The target is a DUF2283 domain-containing protein, or possibly one domain of it: MIKYWKDVDILDIKLKEGKYEYSEEIAEGVILDVDERGEIISIEILDISKRLDDFVVEMITRQYLIEGGKEKAGVQI

The starting binder is a nanobody: QVQLQESGGGLEQAGDSLRLSCAASGLTFDTDADGWFRQAPGKEREFVAYIIWRTGTIYYTNSVKGRFTISRDNAKNTVYLQMNSLKPEDTAVYYCARGNTSLSSFIAGEADYWGQGTQVTVSS

Predicted structure:
Amino acid sequence: MIKYWKDVDILDIKLKEGKYEYSEEIAEGVILDVDERGEIISIEILDISKRLDDFVVEMITRQYLIEGGKEKAGVQI
Amino acid sequence: QVQLQESGGGLEQAGDSLRLSCAASGLTFDTDADGWFRQAPGKEREFVAYIIWRTGTIYYTNSVKGRFTISRDNAKNTVYLQMNSLKPEDTAVYYCARGNTSLSSFIAGEADYWGQGTQVTVSS
Repeated sequence: MIKYWKDVDILDIKLKEGKYEYSEEIAEGVILDVDERGEIISIEILDISKRLDDFVVEMITRQYLIEGGKEKAGVQI
Repeated sequence: QVQLQESGGGLEQAGDSLRLSCAASGLTFDTDADGWFRQAPGKEREFVAYIIWRTGTIYYTNSVKGRFTISRDNAKNTVYLQMNSLKPEDTAVYYCARGNTSLSSFIAGEADYWGQGTQVTVSS
């Protein structure tokens, strides 16, 4: 599941369910979220619009703004 | 039991500076993230700033980048929000929050502990 937080320009990629324990920044603006078993449960990419081509960012934005017409940014389907 | 108490709010003029403090009592070493939210009259509470102590990651909402600075004093168990170049749109009740949550979860308002809020008013 992917969420784009447009107002703060963060892409959140949830890989699986788990009880969050800590985060680790593995590269500038790339954060792994780790559960209590040491498994990676999500990836957060900061300043995503500065990292990807405008075409890719626009495609990601359109995908999350489709539902409901007002798009509930950060809402899981 | 952890309690958070904000202080330092007040009435300021546009362009002025103000420093908010958030003192915590009780055990807080289970929380990895600290941050600030604000709520203007008639609006939803919104994220302002976030810090993860383990990684030193700091992040701000776009409207305050370059003007606000979050910091922490571990010896005093206190988190600060330095607010420079204040604007009337910064007028709000400011809340500190702490939790063991990811950045995205924190931005969504998921935190374990919340303060009672301190009023900041900025006149033009």

The site consists mostly of target strands, where W5, I10, I31 and L46 lie among acidic residues such as D12, E25, D33 and E44. Loop residues include V8, Y20 and D47.

All structures and effects here come from computer prediction, and none has been confirmed by experiment. Numbering is sequential along each chain and follows no antibody scheme. Each mutant is built from the reference, the best nanobody so far, and compared with it. Its changes are kept only if it becomes the new reference.

Do S104T and I107V cost us anything in binding to the target?

Prediction: No, binding improves, and this mutant becomes the reference. In CDR3, T104 keeps serine's hydrogen bonding to target E44, adds a hydrogen bond to D12 and packs against I10. Threonine's methyl and hydroxyl plausibly suit this mix of greasy and acidic neighbours. V107 touches target W5 and V8, as isoleucine did.

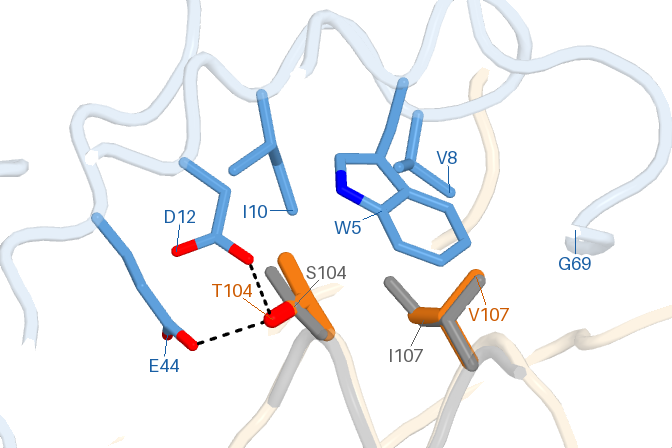
S104T and I107V near target W5, V8, I10, D12 and E44, with old side chains gray, new ones orange and target residues blue. Dashes in these pictures mark polar contacts in a single prediction; the discussion ignores those that don't recur across predictions.

Do S102I and V107I leave binding intact?

Prediction: No, they impair it. I102 reaches target D33 but cannot make serine's side-chain hydrogen bond to E44. I107, although larger than valine, loses touch with target W5. Either loss could matter.

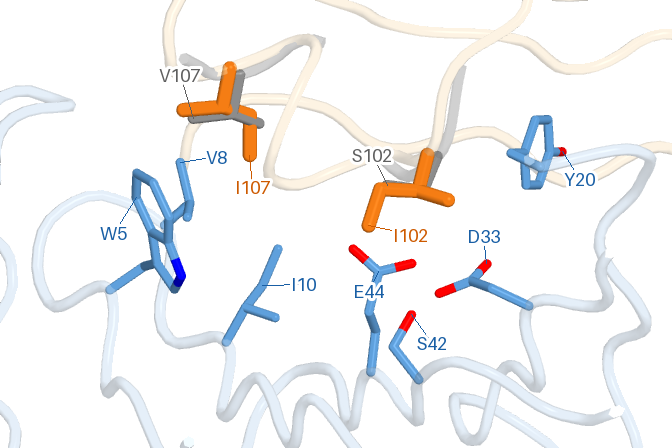
S102I and V107I near target W5, V8, Y20, D33 and E44.

For the T55S, L103Y mutant, which way does binding move?

Prediction: Sharply downward. In the reference, CDR2's T55 only grazes target S23, while CDR3's L103 rests against target I10. Tyrosine may be too bulky there, but the mutant has no reliable modelled pose to show it.

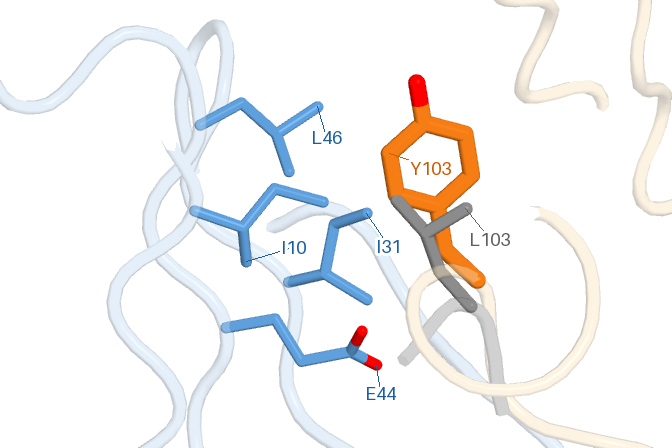
L103Y near target I10, I31, E44 and L46.

Is there a binding cost to Y59L and S102T?

Prediction: No, there is a gain, and this mutant becomes the reference. In CDR2, L59 gives up tyrosine's hydrogen bonds to target D47 and the V8 backbone but still packs against the nonpolar V8 and I10. T102 trades a hydrogen bond to target E44 for contact with D33. Framework N62 and CDR3's L103 gain hydrogen bonds to the target, which may offset the losses.

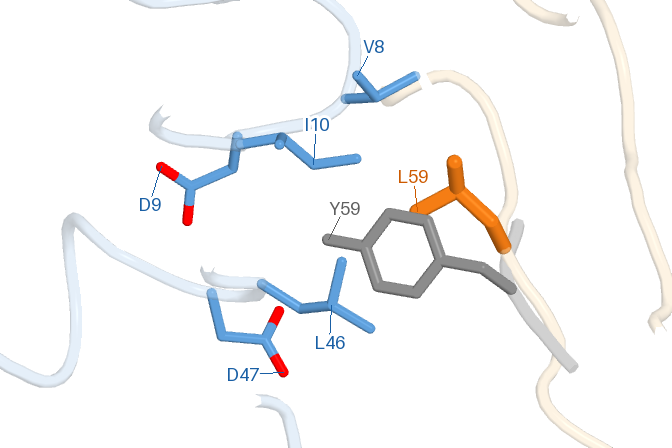
Y59L near target V8, I10, L46 and D47.

Does binding survive N100Y and L103H intact?

Prediction: No, it weakens. In CDR3, N100 packs against target Y20 and hydrogen-bonds to the E21 backbone, whereas tyrosine merely brushes them. H103 adds contact with target I31 and a hydrogen bond to E44, apparently too little to compensate.

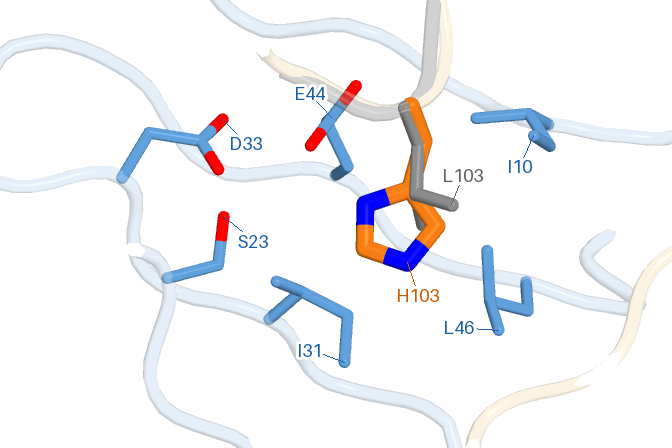
L103H near target I10, I31, D33 and E44.

In which direction do L59Y and T104S shift binding?

Prediction: Downward. Both restore starting residues. Y59 recovers its hydrogen bonds to target V8 and D47, but binder T61 and N62 lose some to the target's K6–D7 backbone. S104 lacks threonine's contact with target I10 and its hydrogen bond to D12.

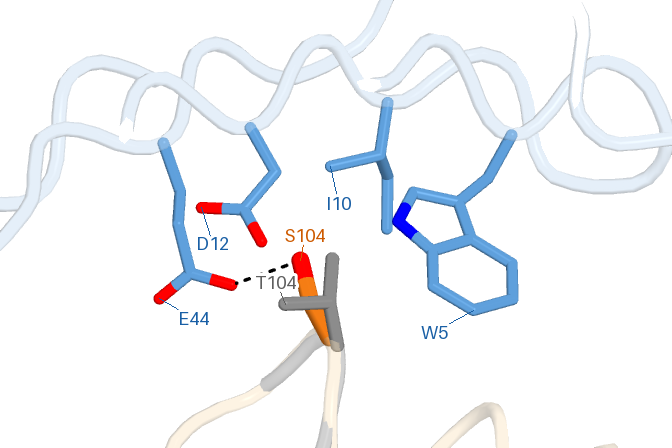
T104S near target W5, I10, D12 and E44.

Do T102I and L103I cost any binding?

Prediction: Yes, binding declines. I102 still touches target Y20 and D33, and I103 keeps its backbone hydrogen bond to target E44 while packing against that residue. The contacts offer no clear explanation.

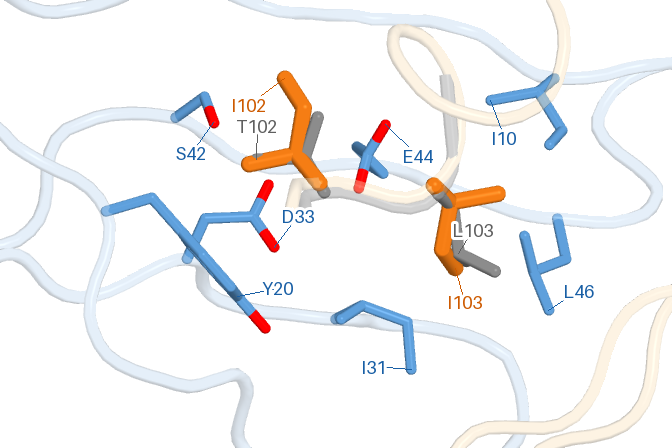
T102I and L103I near target I10, Y20, D33 and E44.

Do T57V and V107P preserve binding?

Prediction: No, they impair it severely. In CDR2, valine resembles T57 in shape but lacks the hydroxyl to hydrogen-bond with target E25. P107 loses valine's packing against target W5 and V8, and proline may also distort CDR3.

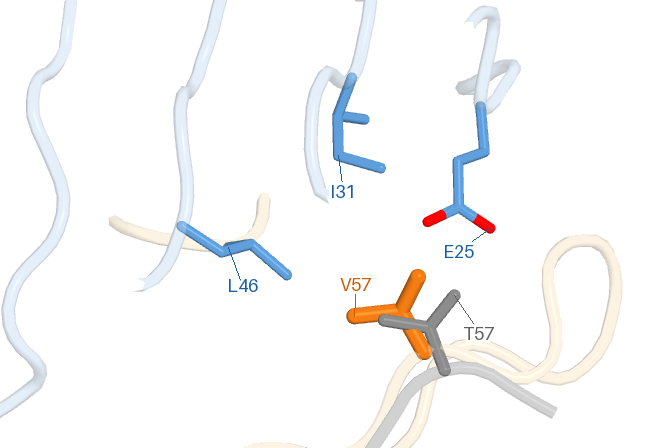
T57V near target E25, I31 and L46.

For T102S with A108K, which way does binding go?

Prediction: It deteriorates. S102 keeps target Y20 but loses D33, and neighbouring L103 loses its backbone hydrogen bond to target E44. In CDR3, K108 touches target W5 as alanine did, and its charge finds no acidic partner.

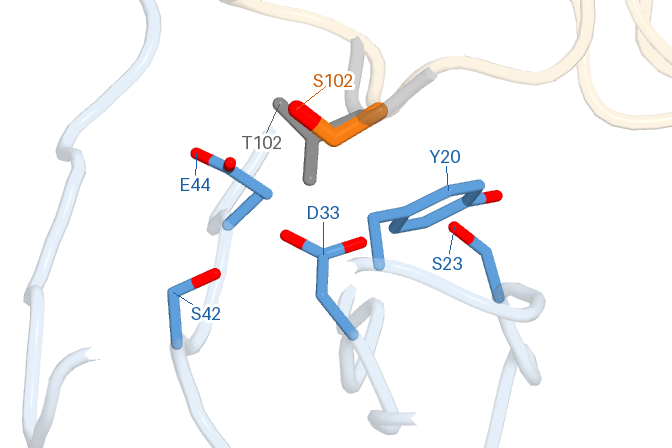
T102S near target Y20, D33 and E44.

Do we give up any binding with T101V and A108G?

Prediction: No, binding improves, making this mutant the reference. CDR3 position 101 only skims target Y20 with either side chain, and G108 touches target W5 less than alanine did. The contacts do not explain the gain, though glycine might let the loop settle more easily.

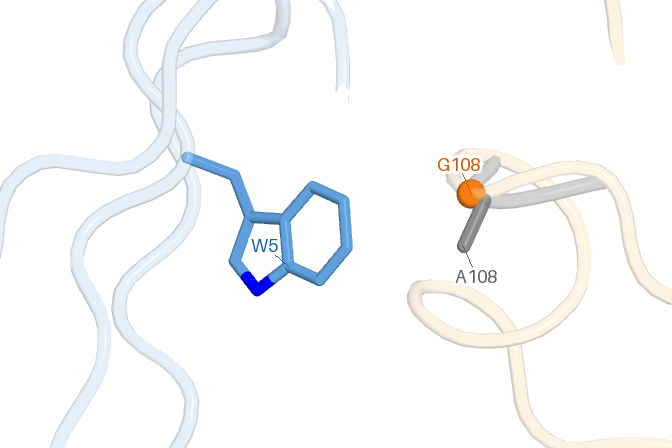
A108G beside target W5.

Do R54K and N100S leave binding intact?

Prediction: No, it suffers. CDR2's R54 packs against target Y22, hydrogen-bonds to the S23 backbone and forms a salt bridge with E24. Lysine holds none of these despite its equal charge, perhaps for want of arginine's flat guanidinium group. The shorter S100 loses asparagine's hydrogen bond to target E21.

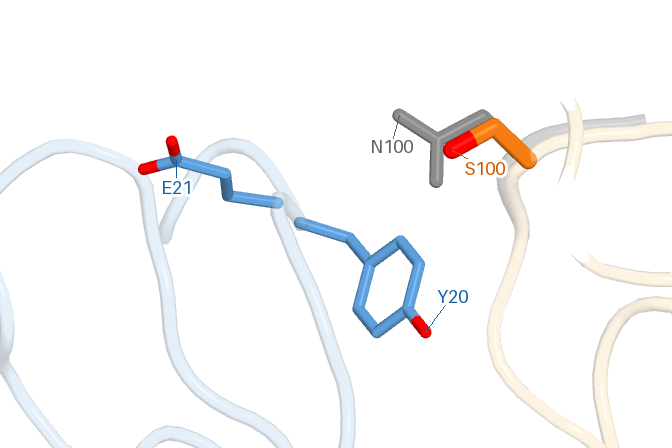
N100S near target Y20 and E21.

Which way do L103I and T104H push binding?

Prediction: Steeply downward. I103 shifts from target I10 toward I31 and E44. H104 keeps the hydrogen bonds to target D12 and E44 but also leaves I10. This suggests that polar contacts are not enough when the loop stops covering that hydrophobic residue.

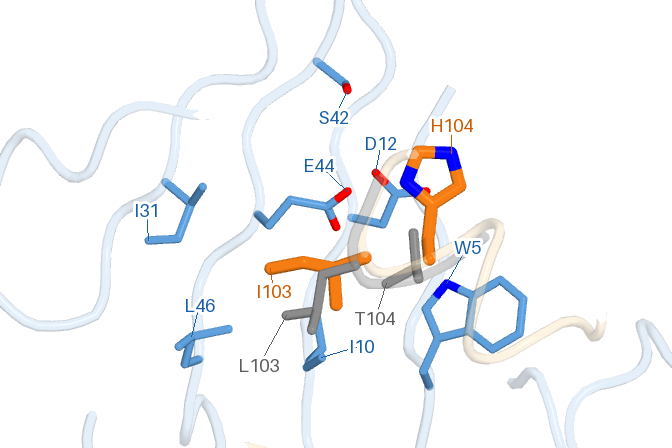
L103I and T104H near target I10, D12, I31 and E44.

Do T102W and T104L carry a cost in binding?

Prediction: Yes, a large one. L104 retains threonine's packing but loses the hydrogen bonds to target D12 and E44. W102 adds its own to target D33 and E44, yet binder T31 and R54 lose contact with target Y22, and R54's salt bridge breaks. The bulkier pair may displace neighbouring loops.

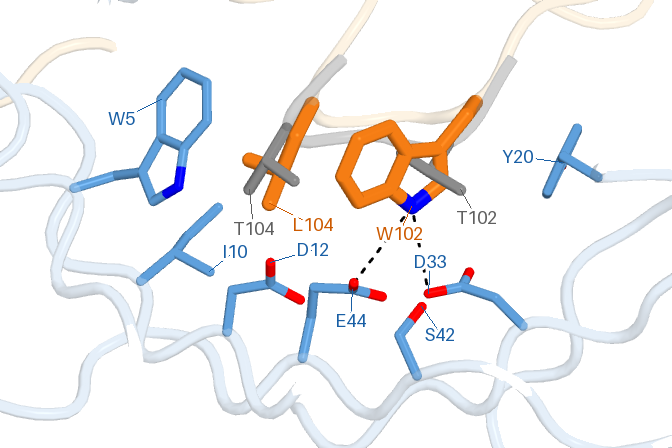
T102W and T104L near target I10, D12, Y20, D33 and E44.

Does binding hold up under L59F and T102G?

Prediction: No, it is greatly impaired. F59 adds target L46 to leucine's contacts, but G102 has no side chain to pack against target Y20 and D33. Binder R54 also loses its salt bridge, and N62 its hydrogen bond to target K6.

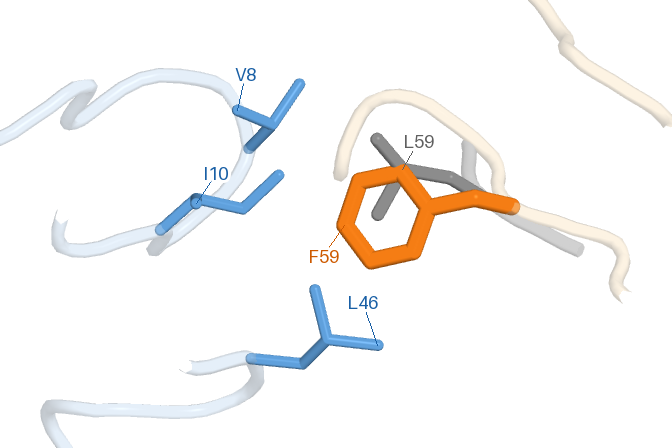
L59F near target V8, I10 and L46.

For the N100I, V107D mutant, in which direction does binding move?

Prediction: Far downward. No dependable pose emerges, so only general chemistry can guide us. Isoleucine cannot supply asparagine's side-chain hydrogen bonding near target E21, and aspartate puts a charge where valine meets the hydrophobic target residues W5 and V8.

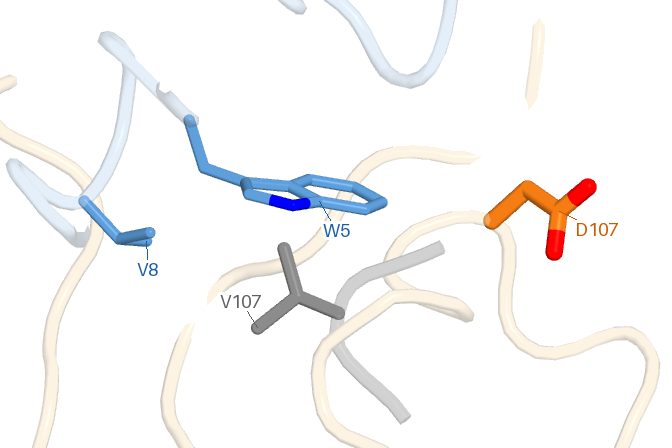
V107D, laid onto the reference pose, near target W5 and V8.

Do T104Y and G108T cost us binding?

Prediction: Yes, a great deal. Y104 stretches to target K3 but forfeits the hydrogen bonds to D12 and E44, probably because its hydroxyl sits too far from the backbone. T108 packs against target W5, which glycine hardly reaches.

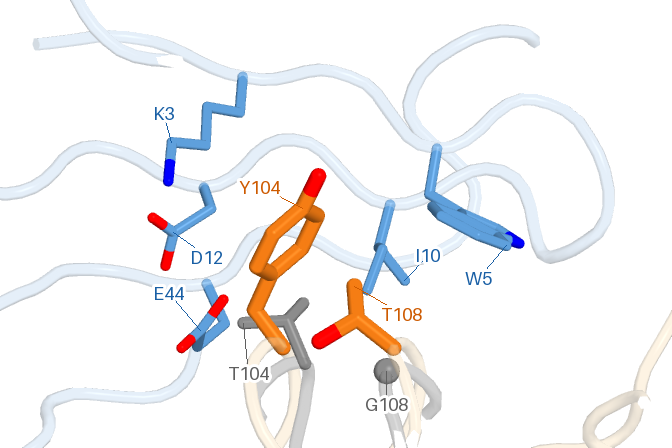
T104Y and G108T near target K3, W5, I10, D12 and E44.

Is binding left intact by T57W and T102V?

Prediction: No, it weakens. W57 still hydrogen-bonds to target E25 and adds packing against I31, while V102 keeps threonine's contacts. The cost may lie nearby, where binder T31 and R54 lose target Y22 and R54 loses its salt bridge to target E24.

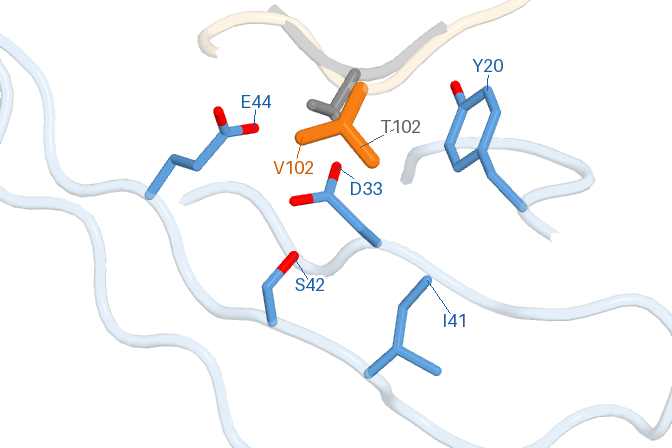
T102V near target Y20, D33 and E44.

Where do L59K and G108T take binding?

Prediction: Sharply downward. K59 keeps leucine's packing and adds a salt bridge to target D47 and a hydrogen bond to the V8 backbone. T108 again meets target W5. However, binder R54 loses target Y22 and E24, and N62 loses its hydrogen bond to target K6. Local gains seem to come at the wider interface's expense.

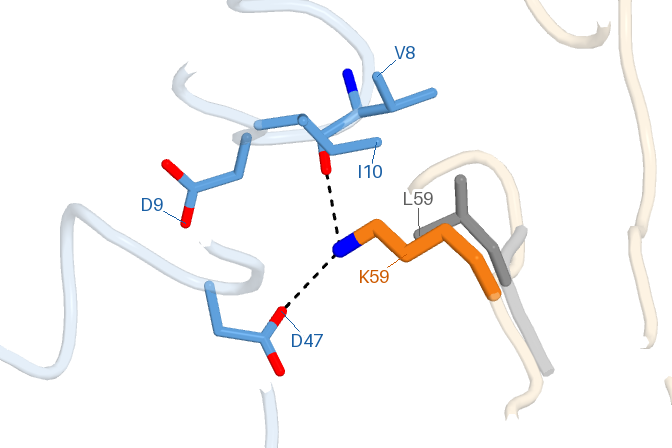
L59K near target V8, I10 and D47.

The best design overall carries Y59L, T101V, S102T, S104T, I107V and A108G. It has a confidently modelled interface and is predicted to bind far better than the start. Its sequence is: QVQLQESGGGLEQAGDSLRLSCAASGLTFDTDADGWFRQAPGKEREFVAYIIWRTGTILYTNSVKGRFTISRDNAKNTVYLQMNSLKPEDTAVYYCARGNVTLTSFVGGEADYWGQGTQVTVSS

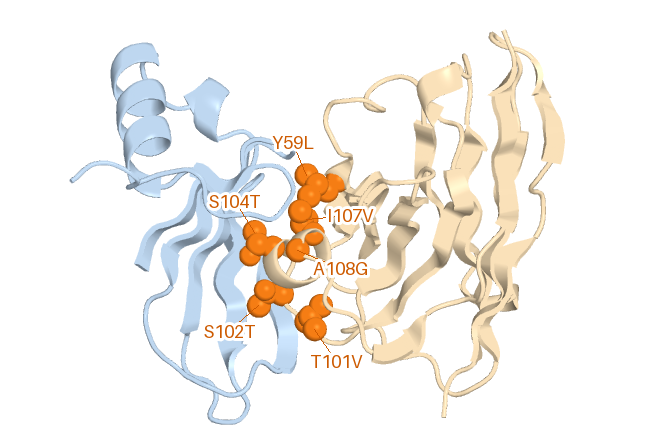
The final complex, with the target pale blue, the binder pale orange and side chains that differ from the start as orange spheres.

What, then, does this target want? Because the changes come in pairs, individual preferences are inferences. The predictions favor a compact CDR3, with T104 both packing against target W5 and I10 and hydrogen-bonding to D12 and E44. Around it, they favor modest hydrophobic side chains, L59, L103 and V107, over the target's W5, V8 and I10 patch. T102 suits target Y20 and D33, and V101 with G108 is favored despite little direct contact.

The predictions also favor keeping the polar anchors: binder R54 at target E24, T57 at E25, N100 at the E21 backbone and N62 at the K6–D7 backbone. Framework F47 against target V8 and K65 paired with target D47 add support, though neither is varied. The mutants to avoid are those with bulky rings at binder positions 102–104, proline or aspartate at 107, or new contacts gained while established anchors slip away.